The target is a DUF4476 domain-containing protein from Rotaria.

Target sequence: MFFFAPPFIHNSLQRYIIPIQSDWSSIIIKMNSTNFNHLLEAVKKSAFKDDQVDLIETTIRSNWIISSSQVVQLMKLIPFDDGKLAVAKAAYRYACDQGSYPSVVSGALTFSDAKEELNKYIRQY

Starting minibinder sequence: SKEEIERRVKRIMDIWQENDRRLKRRVAEARRRGDRAAEQALIQQGKQNQQFAMMVLEHPEEPYEEYLRIAEELKRELQ

Predicted structure:
Amino acid sequence: MFFFAPPFIHNSLQRYIIPIQSDWSSIIIKMNSTNFNHLLEAVKKSAFKDDQVDLIETTIRSNWIISSSQVVQLMKLIPFDDGKLAVAKAAYRYACDQGSYPSVVSGALTFSDAKEELNKYIRQY
Amino acid sequence: SKEEIERRVKRIMDIWQENDRRLKRRVAEARRRGDRAAEQALIQQGKQNQQFAMMVLEHPEEPYEEYLRIAEELKRELQ
Repeated sequence: MFFFAPPFIHNSLQRYIIPIQSDWSSIIIKMNSTNFNHLLEAVKKSAFKDDQVDLIETTIRSNWIISSSQVVQLMKLIPFDDGKLAVAKAAYRYACDQGSYPSVVSGALTFSDAKEELNKYIRQY
Repeated sequence: SKEEIERRVKRIMDIWQENDRRLKRRVAEARRRGDRAAEQALIQQGKQNQQFAMMVLEHPEEPYEEYLRIAEELKRELQ
């Protein structure tokens, strides 16, 4: 009899994998899709980069687990690399798939200097 | 050349980003004085500003002189 084991989990995500008597498998893998869709819509309605970054950072600080794919979706709503980069950095500690971050998230940055900055941040984390 | 296109896009995106910051300051000013009509107009212009910035990113090879002219015009109005 085999138990299903979750994929590789980084040390920074271990505190989000606490055994609870609820359906925690959805919580461990990604942010609840309803809450994430609400965040996406709120960011779309926000007019300015700093407010968009603030909204994302505040929401993620609620100890939600987020995927690199979800981080990319948020970054694509902000046209400016310093805003995209702020989101990418803020979300990194909450990402369930940090190993995919350099290849997946870096592609959502427009300019090479921002991509270099993200790589530097990840190396030093 | 790809390098020249990147430099042009980066230059214009810097202007759009500064306009984003200036528009947000103008919204805060309008809010403080209780001018809700000005506040809402500036918020709508902020949304339009981001839409133009996205269009520049989607079409980096095209002549973007119109986008630059719009950005510079808004920059002058916000100063």

All structures and binding changes described here were computed by a model, and none was measured.

The first round made the edits Q17R and V27I in the binder's first helix. Q17 packed against target F80 and hydrogen-bonded to target D82, while V27 rested on target F48. Predicted engagement of the target waned sharply, and the starting design remained the baseline. The variant could not be placed reliably, so there were no contacts to explain the loss.

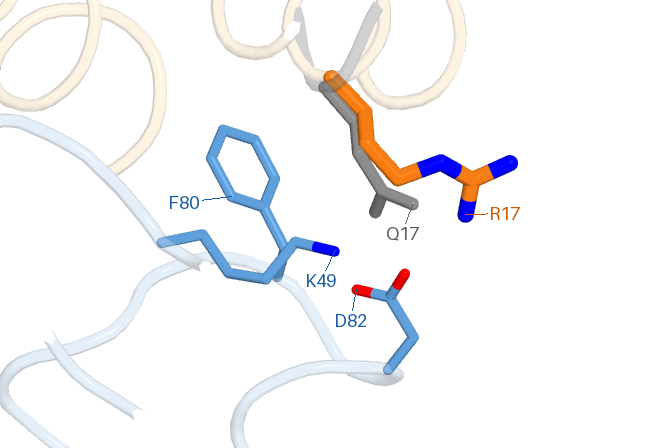
Q17R laid onto the earlier pose, with the old side chain gray, the new one orange, and target K49, F80 and D82 blue. These views use one predicted model apiece and draw its polar contacts as dashes; some don't hold up in repeat predictions, and the text doesn't count them.

The second round paired Q17N, shortening the amide that met target F80 and D82, with K75G in the third helix, where the lysine had no lasting target contact. The modelled complex was more stable, and both edits entered the baseline. N17 kept the glutamine's interactions and added a hydrogen bond to target K49, against which binder D20 now packed too. Since G75 stayed out of the interface, a better fit of the shorter amide seems the likelier cause, though the edits were not separated.

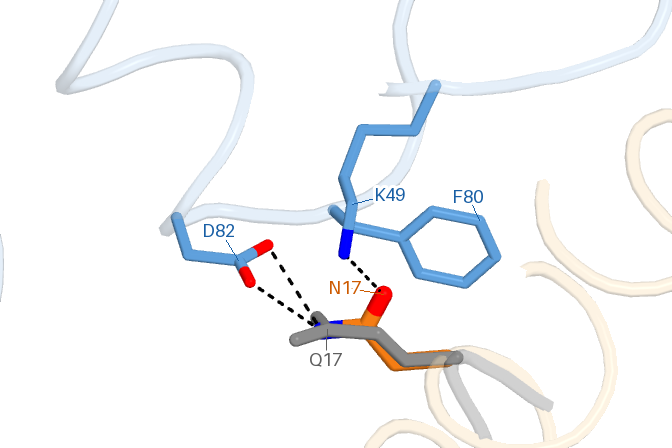
Q17N beside target K49, F80 and D82.

Next came K10N and W16E in the first helix. K10 lay against target F111 and formed a salt bridge with target D113, and W16 lay on target F80. The pair was predicted to strongly disfavor complex formation and was dropped. N10 lost touch with the target, E16 only grazed F80, and binder M13 came away from target P79 and F111. Losing the salt bridge and putting a charge beside an aromatic ring could both have contributed.

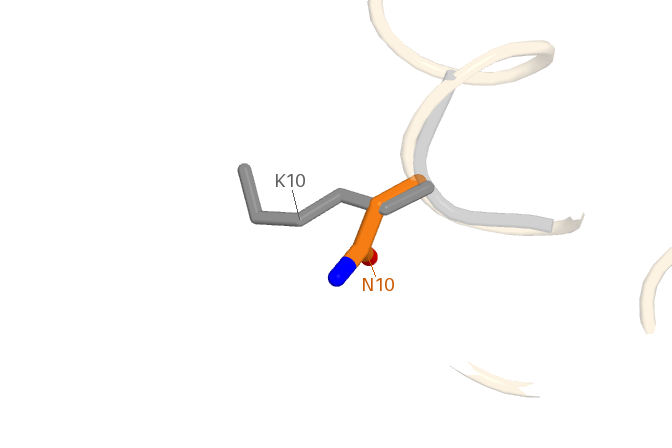
K10N, with the old binder laid onto the new pose.

Round four tried D20Y and Q50L. Binder D20 touched target F48, K49 and F80 and hydrogen-bonded to the K49 backbone. Q50, on the binder's second helix, bonded to target Q52 and the A47 backbone while touching P79. By prediction, the edits severely impaired binding, and the baseline stood. No dependable pose emerged, but leucine has no side-chain hydrogen bonds to offer, and tyrosine may have been too large for the aspartate's place.

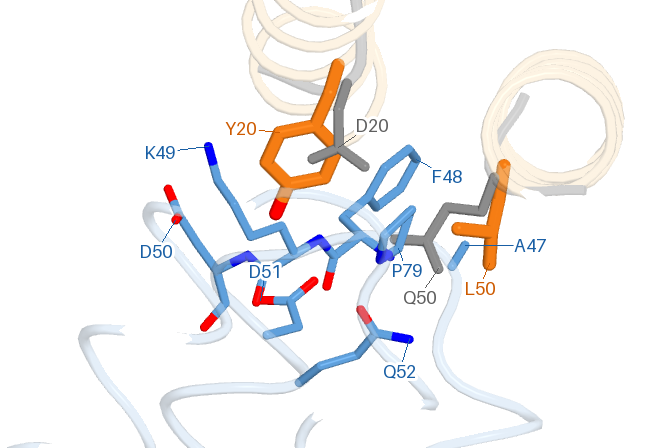
D20Y and Q50L laid onto the earlier pose, near target A47, F48, K49, Q52 and P79.

In round five, E6Y replaced a first-helix glutamate lying on target F111, and K47M replaced a second-helix lysine lying on target A47. With these edits, binding was expected to be far poorer, so neither was kept. The binder adopted a different pose, with M47 against target I65 and Y94 and Y6 lacking a stable partner. This suggests that the original arrangement had become less favorable, without showing which edit was responsible.

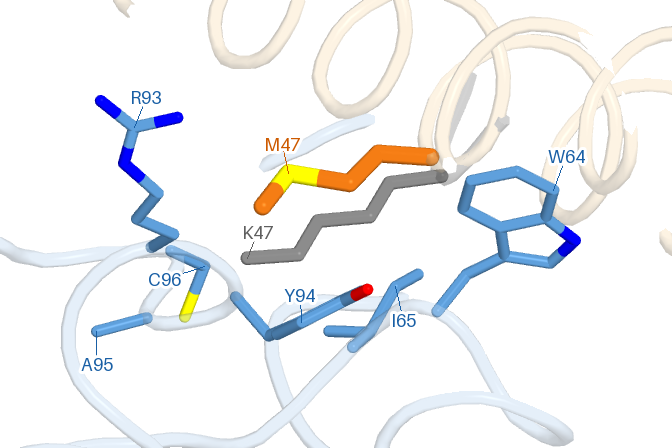
K47M near target I65 and Y94, with the old binder laid onto the new pose.

Round six combined L23V, trimming a first-helix leucine on target F48, with K47Q, at the lysine beside target A47. Relative to the baseline, this made a much poorer predicted binder, which was set aside. V23 still reached F48, and Q47 kept A47 and bonded to the backbone of target K45, but the pose shifted. The contacts hardly account for so large a loss, although valine's shorter reach and weaker preference for helices may have mattered.

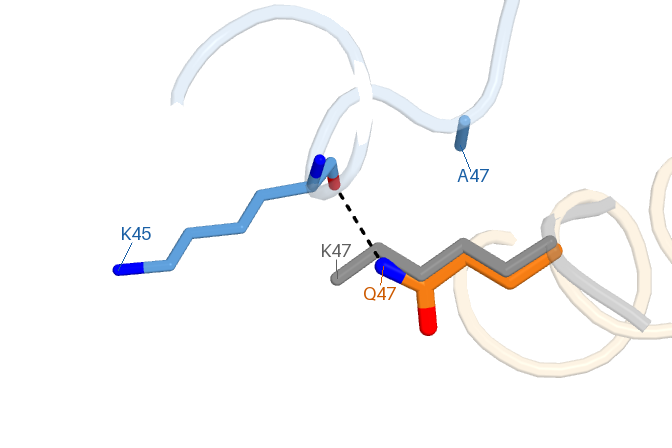
K47Q near target K45 and A47, with the old binder laid onto the new pose.

Q50I and A53L followed, a turn apart on the second helix. Q50 made the hydrogen bonds to target A47 and Q52, and A53 sat against target P79 and F80. Computed engagement fell steeply, and the baseline was retained. The model found no convincing placement. Isoleucine would forfeit those bonds, and leucine might crowd a spot where a methyl group already reached the target.

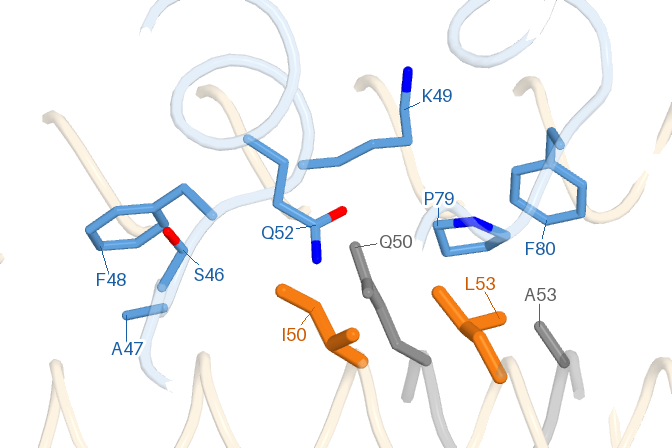
Q50I and A53L with target A47, Q52, P79 and F80.

Round eight introduced E6D, shortening the acid on target F111, and L57F, enlarging a second-helix residue on target P79. Following these edits, the modelled complex was much less stable, and both were discarded. D6 still touched F111, whereas F57 met target F80, K84 and T110 in place of P79, and binder M13 lost F111. The ring may have disturbed the neighboring hydrophobic packing, though E6D could share the blame.

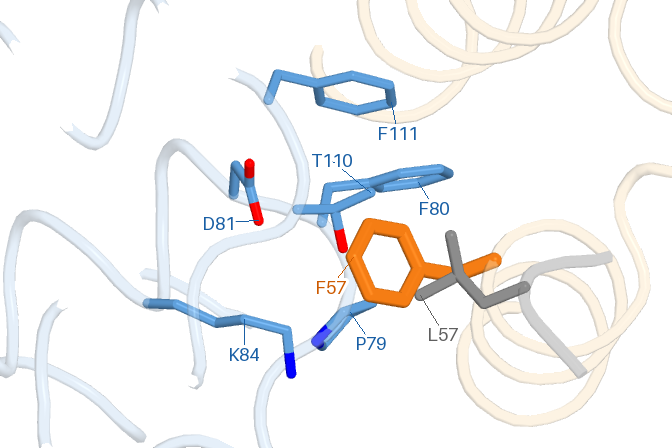
L57F among target P79, F80, K84, T110 and F111.

In round nine, N17Q restored glutamine where asparagine bonded to target K49 and D82, and K47Q again replaced the lysine on target A47. The combination was predicted to disfavor complex formation and was not adopted. Q17 held target F80 and D82 but lacked the bond to K49, while Q47 again bonded to the backbone of target K45. This fitted the idea that asparagine's link to K49 was useful, although K47Q had now appeared in two losing variants.

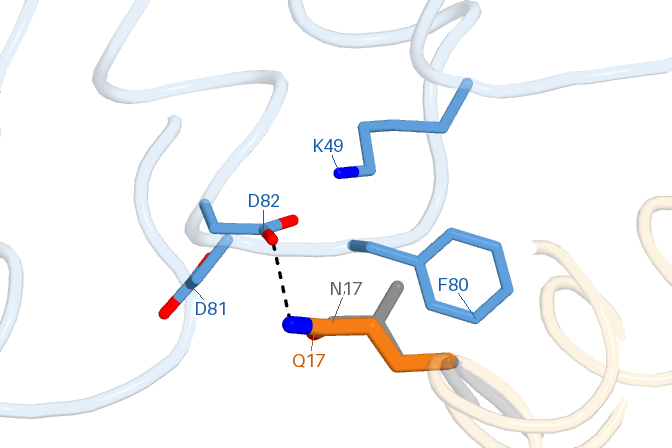
N17Q with target K49, F80, D81 and D82.

Round ten brought back V27I, at the valine on target F48, alongside M54Q, at a second-helix methionine spanning target L77, I78 and P79. In the model these edits greatly impaired binding, leaving the baseline in place. The pose was too uncertain to read. A polar amide would plausibly suit that nonpolar patch poorly, but V27I had also been present when the first round lost its pose, so it remained a suspect.

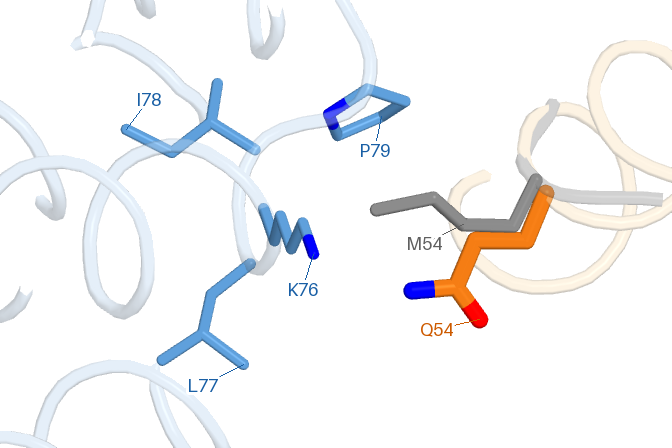
M54Q laid onto the earlier pose, beside target L77, I78 and P79.

The next edits were R21W and K24N in the first helix. R21 formed a salt bridge with target D82, close to the like charge of target K49. K24 lay along target F48 and paired with target D51. With both replaced, binding was expected to be much poorer, and the variant was dropped. It had no trustworthy pose, but giving up these charge pairs probably outweighed any relief of repulsion from K49.

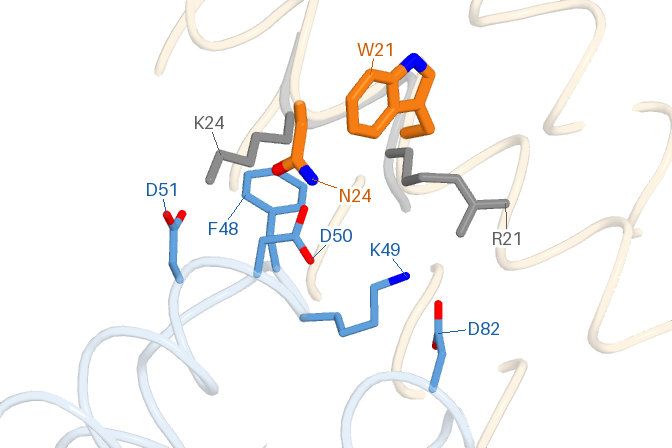
R21W and K24N laid onto the earlier pose, near target F48, K49, D51 and D82.

Round twelve joined Q50A, removing the amide that bonded to target A47 and Q52, to L57F, at the leucine on target P79. The result was a far weaker predicted binder than the baseline and went no further. Again the binder could not be positioned with confidence. Lost hydrogen bonds were a reasonable explanation, but L57F had already accompanied a large loss with Q50 intact.

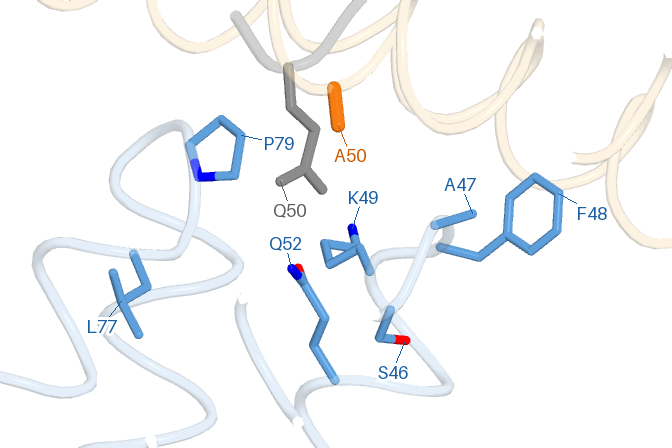
Q50A with target A47, Q52 and P79.

In round thirteen, W16A removed the indole on target F80, and Q50E put an acid in place of the amide facing target A47, Q52 and P79. Predicted engagement persisted about unchanged, and the baseline stayed. A16 still touched F80. E50 kept P79 and traded the old hydrogen bonds for a salt bridge and a backbone bond with target K49, though it sat near the negative charge of target D50. Binder N17 and D20 lost their own bonds to K49, so gains and losses may have cancelled.

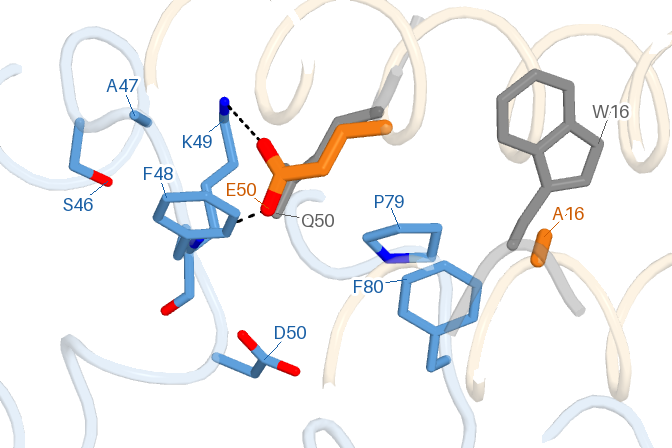
W16A and Q50E with target F48, K49, D50, P79 and F80.

Round fourteen tested N17T and D20E. N17 had bridged target K49 and D82, and D20 had held the K49 backbone while touching target F48 and F80. The computed complex was less stable, and neither edit was retained. E20 preserved the aspartate's contacts, but T17 scarcely reached the target, and binder R21 lost its salt bridge to D82. A weakened polar network around K49 and D82 was the likely cost.

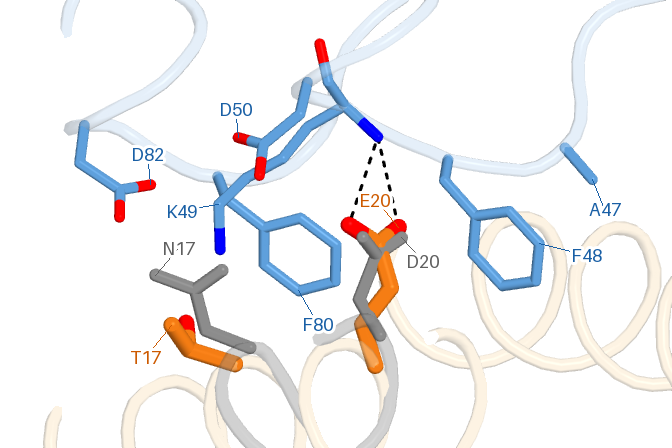
N17T and D20E with target F48, K49, F80 and D82.

Round fifteen repeated W16A, at the tryptophan on target F80, this time with K47F, at the lysine on target A47. The pair was predicted to favor complex formation, and both edits joined the baseline. A16 maintained contact with F80, while F47 spread across target K45, S46 and A47. That broader packing may have helped, and the indole was apparently dispensable, but neither edit was tested alone.

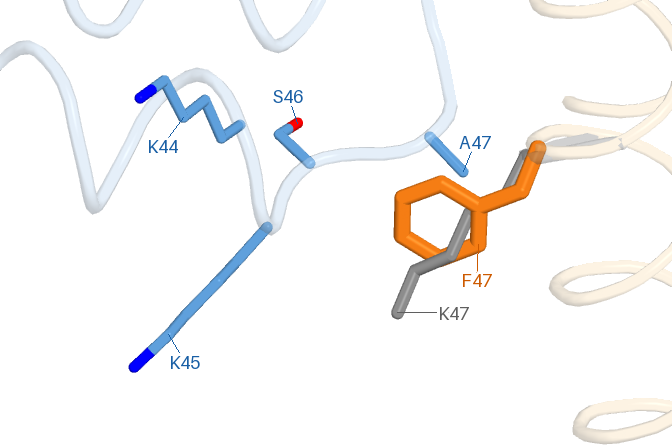
K47F beside target K44, K45, S46 and A47.

Then came V9I, at a first-helix valine on target F111, and I43L, at a second-helix residue that just brushed target A47 and F48. These made essentially no difference to predicted binding and were not carried forward. I9 still packed against F111, and L43 remained marginal. Such conservative swaps presumably presented much the same surface.

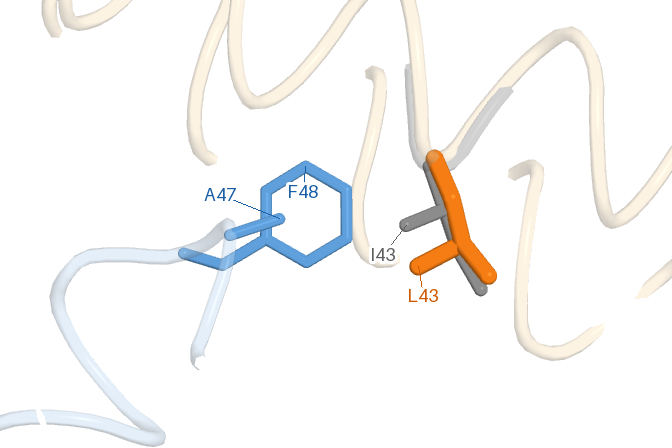
I43L near target A47 and F48.

Round seventeen combined E6Y, at the glutamate on target F111, with N17W, at the asparagine between target K49 and D82. Binding was expected to be far poorer with these edits, and the baseline held. Y6 kept F111 and gained hydrogen bonding to target S112. W17 touched target F80 and bonded to D82, but the bond to K49 disappeared, as did binder R21's salt bridge. The indole may have disrupted that network, though every variant edited at binder position 6 had also fared badly.

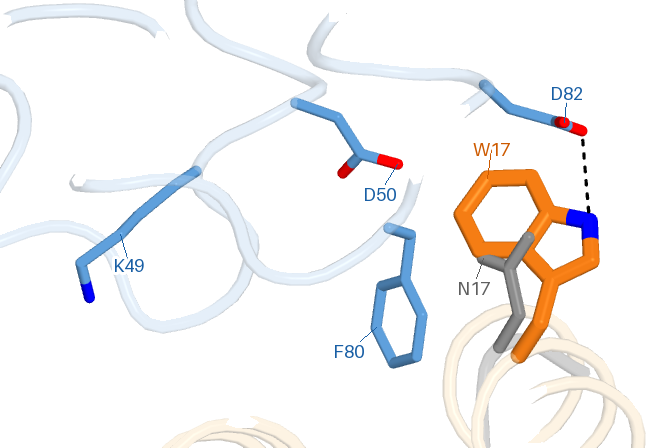
N17W with target K49, D50, F80 and D82.

Round eighteen made F47R, replacing the ring across target K45, S46 and A47, and H59N, in a binder loop with no persistent target contact. The variant was a roughly equivalent predicted binder, so the baseline was unchanged. R47 touched A47 and hydrogen-bonded to the K45 backbone, while N59 stayed clear of the interface. The new bond may have offset the lost packing, suggesting that an aromatic ring was not essential here.

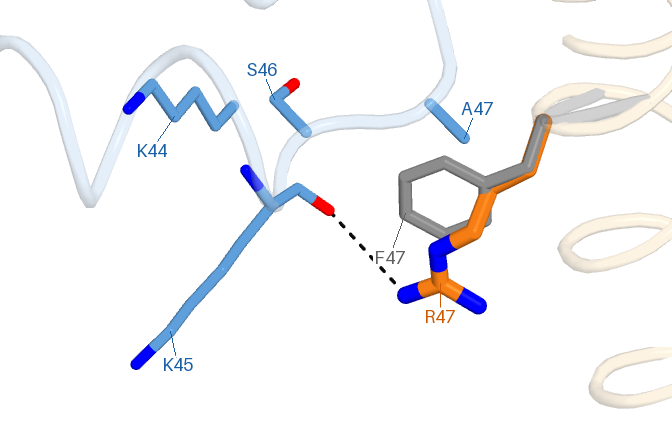
F47R beside target K44, K45, S46 and A47.

The best design overall came from round fifteen. It carried W16A, Q17N, K47F and K75G, had a confidently modelled interface, and was predicted to bind better than the start.

Final sequence: SKEEIERRVKRIMDIANENDRRLKRRVAEARRRGDRAAEQALIQQGFQNQQFAMMVLEHPEEPYEEYLRIAEELGRELQ

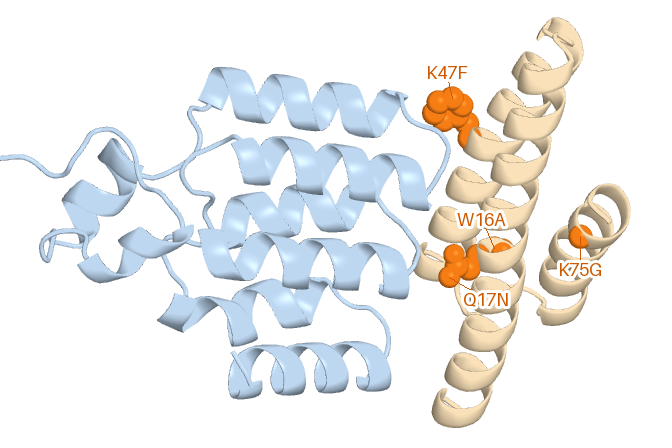
The whole final complex, with the target pale blue, the binder pale orange, and side chains that differ from the start as orange spheres.

Taken together, the predictions favor a binder whose first two helices cover the target's nonpolar residues with moderately sized side chains: V9 and M13 on target F111, L23 and V27 on target F48, and M13, A53, M54 and L57 along the target stretch from L77 to F80. Around these, they favor asparagine at binder position 17 to link target K49 and D82, an acid at 20 for the K49 backbone, and a hydrogen-bonding side chain at 50, where glutamine served and glutamate was tolerated alongside W16A. Positive residues at binder positions 10, 21 and 24 complement target D113, D82 and D51. Alanine suffices at binder position 16, and phenylalanine or arginine suits 47.

Because the edits came in pairs, the cautions are inferences. The predictions argue against nonpolar residues at binder position 50, bulky ones at 17, 20, 53 or 57, a polar one at 54, and replacing E6 or the salt-bridging residues. Above all, they favor preserving the short polar links to target K49 and D82 along with the packing that surrounds them.